The target is 11730_t:CDS:1, from Gigasporaceae.

Target sequence: MRRPLDPVWEHFATTALKSPGHFSAVCKYCNTQFSHGRPNELEVHLAKECEGESIDDEIRSKYFEIAVQRQLSKEKTSSKN

Starting antibody Fv, with heavy (H:) and light (L:) chains each numbered sequentially: VH: QVQLVQSGAEVKKPGSSVKVSCKASGGTLSLSVISWVRQAPGQGLEWMGWIFTSSGSTNYAQKFQGRVIITADESSNTAYMELNSLKSEDTAVYYCAKNYYDYGRKKPKLYTWALGIWGQGTMVTVSS VL: DIVLTQTPLSLPVSLGDQASISCRSSQSLLDSSGIAELHWYLQKPGQSPKLLIYKTSNRFSGVPDRFSGSGSGTDFTLKISRVEAEDLGVYFCSQAYLGVPTTFGAGTKLELK

Backbone model:
Amino acid sequence: MRRPLDPVWEHFATTALKSPGHFSAVCKYCNTQFSHGRPNELEVHLAKECEGESIDDEIRSKYFEIAVQRQLSKEKTSSKN
Amino acid sequence: QVQLVQSGAEVKKPGSSVKVSCKASGGTLSLSVISWVRQAPGQGLEWMGWIFTSSGSTNYAQKFQGRVIITADESSNTAYMELNSLKSEDTAVYYCAKNYYDYGRKKPKLYTWALGIWGQGTMVTVSS
Amino acid sequence: DIVLTQTPLSLPVSLGDQASISCRSSQSLLDSSGIAELHWYLQKPGQSPKLLIYKTSNRFSGVPDRFSGSGSGTDFTLKISRVEAEDLGVYFCSQAYLGVPTTFGAGTKLELK
Repeated sequence: MRRPLDPVWEHFATTALKSPGHFSAVCKYCNTQFSHGRPNELEVHLAKECEGESIDDEIRSKYFEIAVQRQLSKEKTSSKN
Repeated sequence: QVQLVQSGAEVKKPGSSVKVSCKASGGTLSLSVISWVRQAPGQGLEWMGWIFTSSGSTNYAQKFQGRVIITADESSNTAYMELNSLKSEDTAVYYCAKNYYDYGRKKPKLYTWALGIWGQGTMVTVSS
Repeated sequence: DIVLTQTPLSLPVSLGDQASISCRSSQSLLDSSGIAELHWYLQKPGQSPKLLIYKTSNRFSGVPDRFSGSGSGTDFTLKISRVEAEDLGVYFCSQAYLGVPTTFGAGTKLELK
């Protein structure tokens, strides 16, 4: 059984990799390929990098906010050092 | 094009609070990031915080954490910044600004943290 | 926090001169795609700041092509190929790595000699 995918994966064509829980991804909007997709990387792609003309403002804005919140959570965890 | 129009100048006593408004006209505040930046007389620019207007999520500069409240009301197309426990050091011009989307003819829409549209500024003077 | 150091703090020029303003970051500003959220603003006396250059080298709408930005991960430059009277004022660099915290350089005053 695999874990539920983050919502970001709905924007990508995915292929399960040999390692469980790992996926390759192709962006549905611009065809950018990710040989080992990671949710935060895919979120940043939709937010700031995707050059696809079919991505709408609502999707880009949503993932911009998600990417920011994920990075803020990561920085809190690492600041314990 | 969107314009940001801020409320008028205020004179406040130490220990009081101020709430500055920032109304968008000629467009919507929805799906925006609004930042608040202040500038003390003769000084540089100091970022205070931002809000994602559609979700209401905020982040504040550490210096202002606990004293600043940034809100947005999409129905009135207005963002607000409230600064509490005012000190004389809070005397400044307060700006609201909207982040820029890079929407060129040959480029896709790209979010950036650059502040593309600025309000006219609101002078807040804190004096006894 | 990321510190931005601008040099010079004052830059006297004659009209028609080339001007160059430096902004140095205490740490790399590059994101995962190799792009830095390093921006430049001009503030004229009595006015709000106005965006000139975003993401290191992109001119904002309506900004003349005599303005150019360049940089690496820590060292950034704004150039004006031929200074005009309307270019006078205070230039600020700003970094916004993921928007938190956003910081500004101290400013460079471009003024007539």

All structures and binding changes here are computed predictions, not measurements.

The first round makes the replacement L:L98N, and predicted affinity stays about the same. In CDR-L3, leucine and asparagine both rest against the target's Q71, so this contact does not seem to need a hydrophobic side chain. The starting design remains the parent.

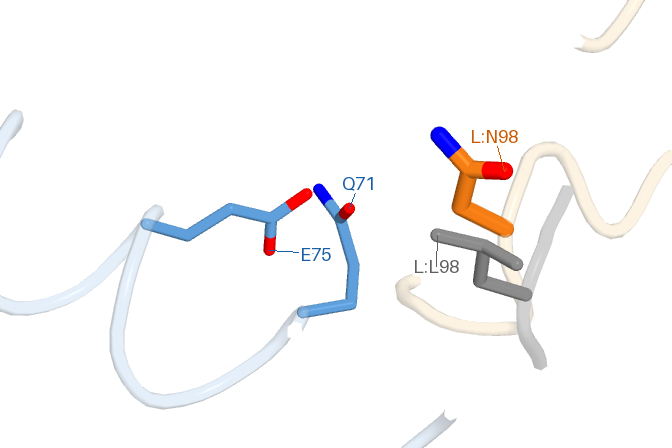
L:L98N beside target Q71 and E75, with the old side chain gray, the new one orange and target residues blue. Only one of the repeated predictions is pictured each time, with dashes for its possible hydrogen bonds; the discussion ignores those that don't recur across predictions.

Round two combines H:L31P, H:F52L and L:D31E. Predicted affinity decreases sharply, and they are discarded. In the parent, H:L31 of CDR-H1 lies against the target's E58 and S61, H:F52 of CDR-H2 covers its F64, E65 and V68, and L:D31 of CDR-L1 forms a salt bridge with its K48. The variant cannot be placed reliably on the target, and this round cannot apportion the loss.

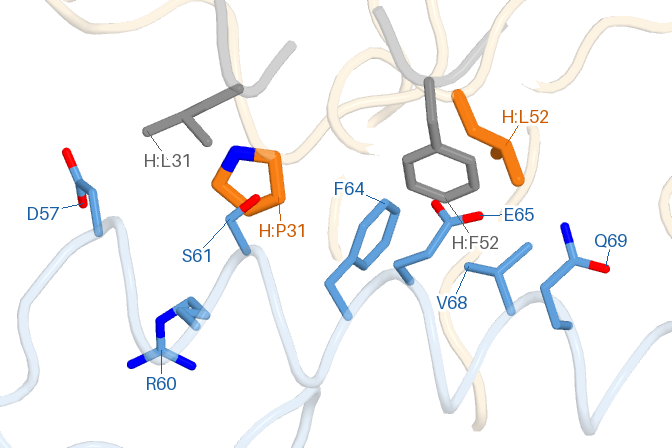
H:F52L and H:L31P near target D57, S61, F64, E65 and V68.

With H:F52G in round three, predicted affinity decreases and the parent stays. Glycine removes the ring that lay across the target's helix at F64, E65 and V68. No dependable model of the complex emerges, but lost hydrophobic packing is a likely cause.

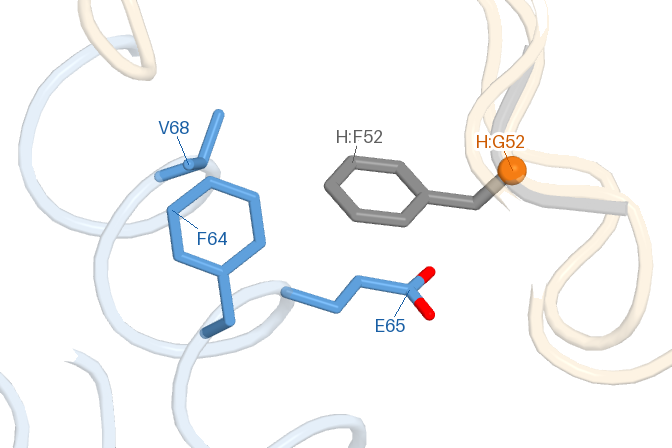
H:F52G, laid onto the parent's pose, with target F64, E65 and V68.

Round four tries H:K109F, which leaves predicted affinity essentially unchanged. This CDR-H3 lysine touches the target's R60 and makes a backbone hydrogen bond to it. Phenylalanine keeps the touch but loses the bond, suggesting that neither the bond nor the positive charge is essential. Lysine stays.

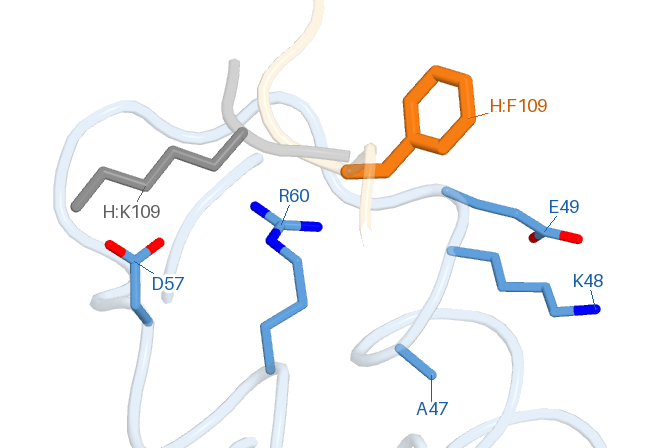
H:K109F among target A47, K48, E49, D57 and R60.

In round five, H:F52I decreases predicted affinity and is dropped. The binding geometry again becomes uncertain. Isoleucine is hydrophobic, but its branched shape probably cannot replace a broad, flat ring against the target's F64 and V68.

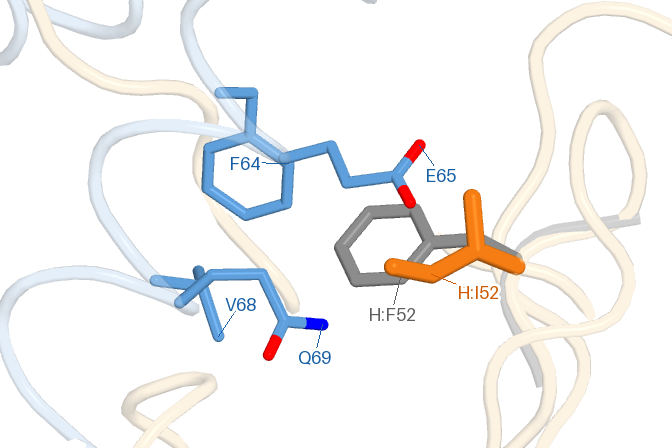
H:F52I, overlaid on the parent's pose, near target F64, E65, V68 and Q69.

H:Y111M comes in round six, with little change in predicted affinity. The CDR-H3 tyrosine packs against the target's S61 and F64 and hydrogen bonds to S61, whereas methionine keeps only F64. Elsewhere, H:K107 gains a salt bridge with target E53 and L:S33 a hydrogen bond to target E49, which may offset the loss. The parent keeps tyrosine.

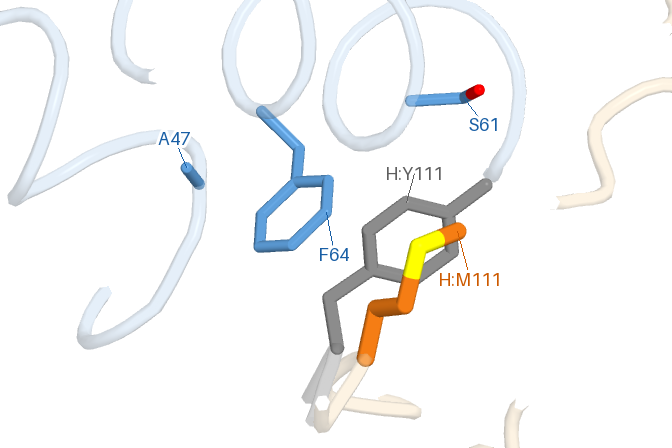
H:Y111M with target A47, S61 and F64.

Round seven introduces H:S30R, and predicted affinity increases. The CDR-H1 serine has no lasting contact with the target, while the long, positive arginine reaches its E58 and forms a salt bridge. That new charge pair plausibly explains the gain, and the variant becomes the parent.

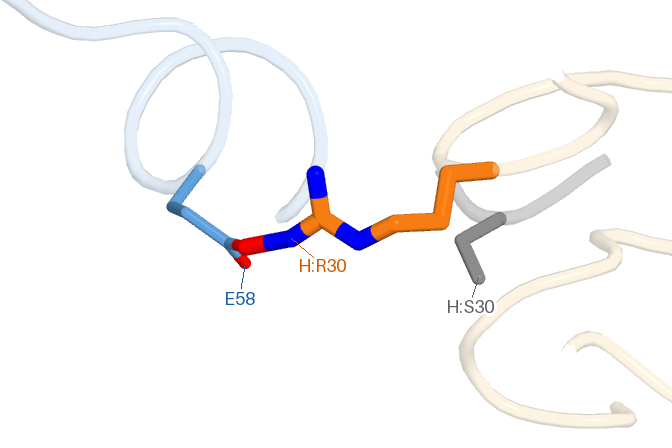
H:S30R and target E58.

Predicted affinity decreases with H:N59D in round eight. The CDR-H2 asparagine only grazes the target's L72, while aspartate presses against it. Closer contact need not help: a carboxylate beside a leucine probably gives up water without finding a polar partner. Asparagine is retained.

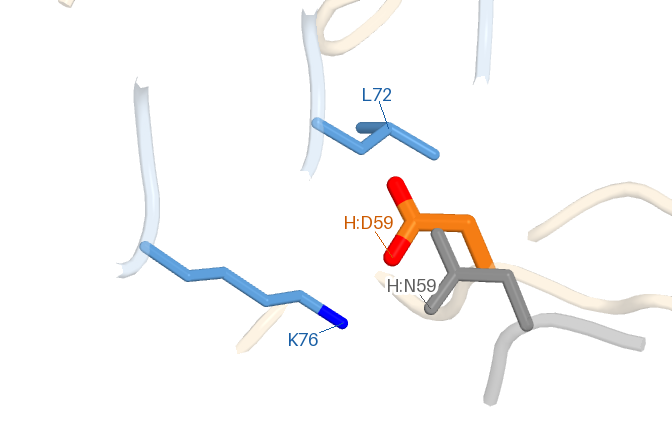
H:N59D near target L72 and K76.

Round nine tests H:F52L alone, and predicted affinity decreases steeply. The ring's contacts with target F64, E65 and V68 give way to a complex that cannot be modelled with confidence. This replacement could therefore account for much of round two's loss, although the contacts do not explain why leucine costs more than glycine. Phenylalanine stays.

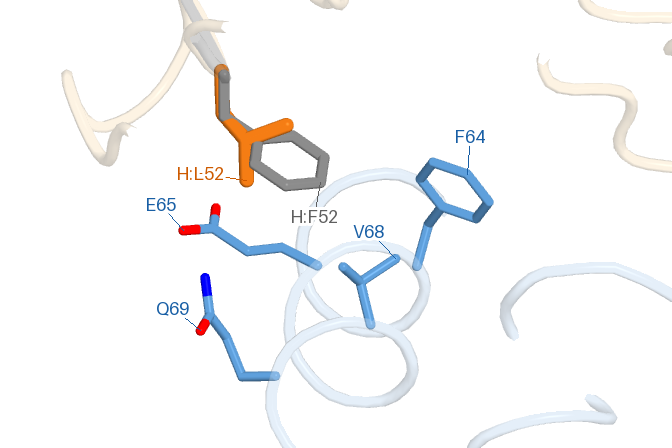
H:F52L, set on the parent's pose, with target F64, E65, V68 and Q69.

Round ten brings together H:R30I, H:F52I and L:G99A. The result is a large decrease in predicted affinity, and none is kept. They remove the arginine that pairs with target E58, take away the CDR-H2 ring, and enlarge a CDR-L3 glycine that skims target Q71 and L72. The pose is uncertain. Earlier rounds make both heavy-chain replacements suspects, while the alanine's effect is unknown.

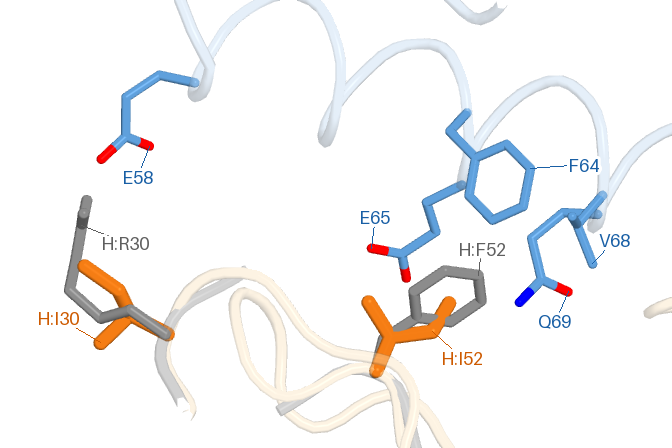
H:F52I and H:R30I, laid onto the parent's pose, with target E58, F64, E65, V68 and Q69.

In round eleven, H:Y101R increases predicted affinity and joins the parent. The CDR-H3 tyrosine makes no consistent contact, but arginine forms a salt bridge with the target's D57. It also comes close to the positive R60 on the target, a repulsion that the gains apparently outweigh. The loop may settle better too, as H:L110 packs against target K48, and H:Y111 against R60 with a hydrogen bond to S61.

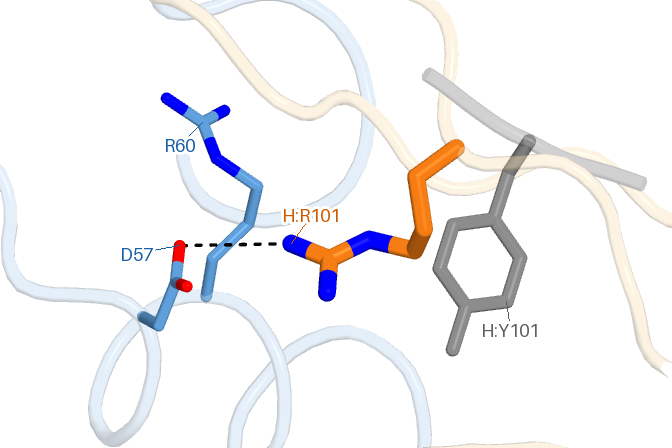
H:Y101R with target D57 and R60.

Round twelve makes H:P108A. Predicted affinity increases, and the alanine is carried forward. Both residues sit against E51 in a target loop, but alanine adds a backbone hydrogen bond to target R60. H:Y111 also gains a backbone-to-backbone bond with target A47, while H:L110 loses its contact with R60. Proline restricts the main chain, so removing it may let CDR-H3 adopt a shape better suited to these bonds.

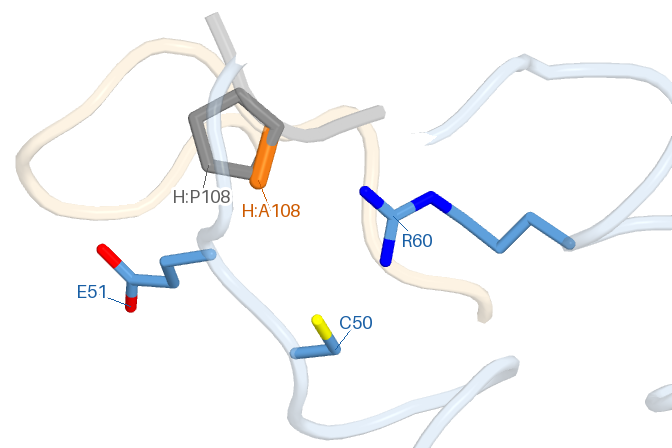
H:P108A beside target C50, E51 and R60.

H:S57Q, H:R101T and H:R105W make up round thirteen, and predicted affinity decreases markedly. In CDR-H2, glutamine merely brushes target E65 and Q69, as serine did. In CDR-H3, threonine loses the salt bridge to target D57, and tryptophan loses the backbone hydrogen bond to target E51. H:Y111 also gives up its bond to target S61, though H:K109 gains a backbone bond to R60. Removing two arginines near acidic residues is a plausible cause, but no replacement is isolated. The parent stands.

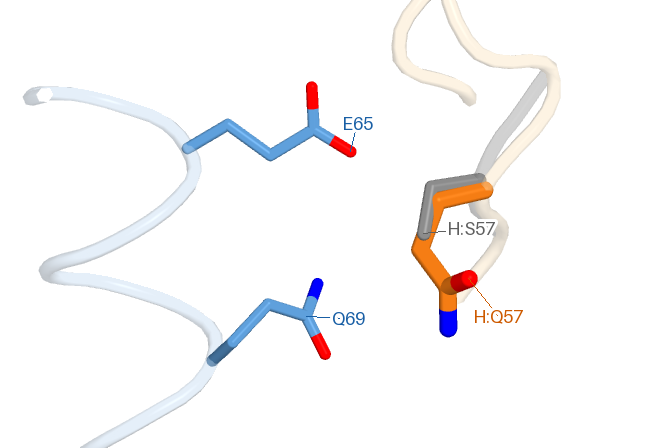
H:S57Q near target E65 and Q69.

Round fourteen's L:Y97V makes little difference to predicted affinity and is not adopted. Neither side chain at this CDR-L3 position holds a contact with the target. L:D31 ends up near the like-charged target E49, at no evident cost.

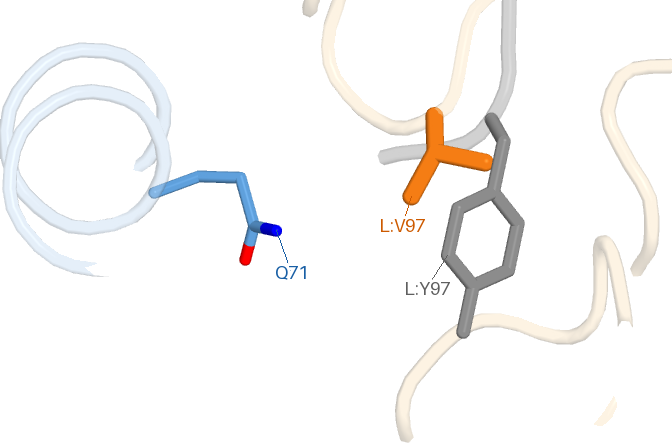
L:Y97V and target Q71.

Round fifteen combines H:S55G, H:Y103E and L:S32R. Predicted affinity increases, and all three are kept. Glycine gives up the serine's hydrogen bond to target E65, but neighbouring H:S57 now packs against E65 and forms a backbone hydrogen bond with it, perhaps because CDR-H2 bends more freely. Neither H:103 in CDR-H3 nor L:32 in CDR-L1 engages the target steadily, before or after. The gain cannot be assigned to any one replacement.

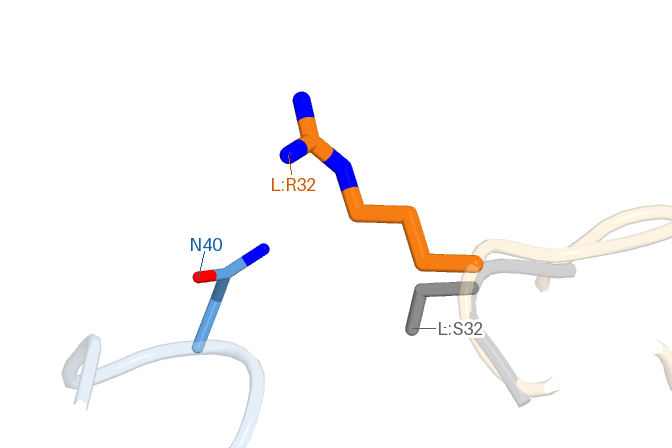
L:S32R with target N40.

This variant is the best overall, carrying H:S30R, H:S55G, H:Y101R, H:Y103E, H:P108A and L:S32R. Its interface is confidently modelled, and its predicted affinity is far above that of the start.

Final sequence: VH: QVQLVQSGAEVKKPGSSVKVSCKASGGTLRLSVISWVRQAPGQGLEWMGWIFTSGGSTNYAQKFQGRVIITADESSNTAYMELNSLKSEDTAVYYCAKNYRDEGRKKAKLYTWALGIWGQGTMVTVSS VL: DIVLTQTPLSLPVSLGDQASISCRSSQSLLDRSGIAELHWYLQKPGQSPKLLIYKTSNRFSGVPDRFSGSGSGTDFTLKISRVEAEDLGVYFCSQAYLGVPTTFGAGTKLELK

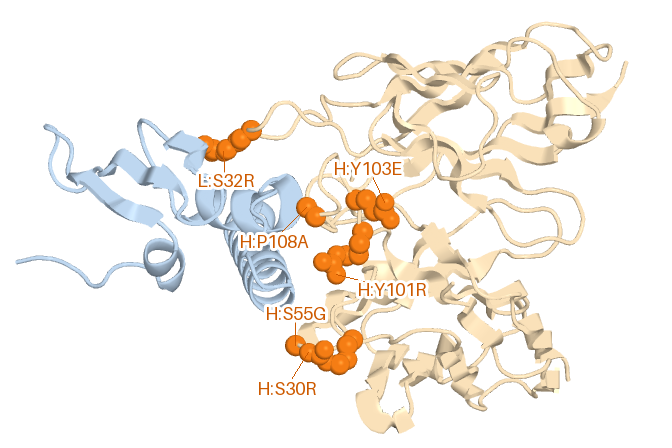
The whole final complex, with the target pale blue, the binder pale orange and side chains that differ from the start as orange spheres.

The predictions favor a binder that covers the target's helical F64 and V68 patch with aromatic rings. H:F52 is the clearest case, since glycine, isoleucine and leucine all do worse. H:W50 and H:W113 share the patch but were never varied, and H:Y111 tolerates methionine.

Around that core, the predictions favor arginines at H:30 and H:101, which reach the target's acidic E58 and D57. They also prefer alanine to proline at H:108, with CDR-H3 making backbone hydrogen bonds to target A47, E51 and R60. In the final model, H:S57 bonds to target E65 and Q69, and the light chain meets target K48 with the acidic L:E37 and target E49 with L:S33. L:97, L:98 and H:109 each accept the one alternative tried.

The changes to avoid, by these predictions, are losing the ring at H:52, placing aspartate at H:59 against target L72, and giving up the arginines that pair with the target's acidic residues.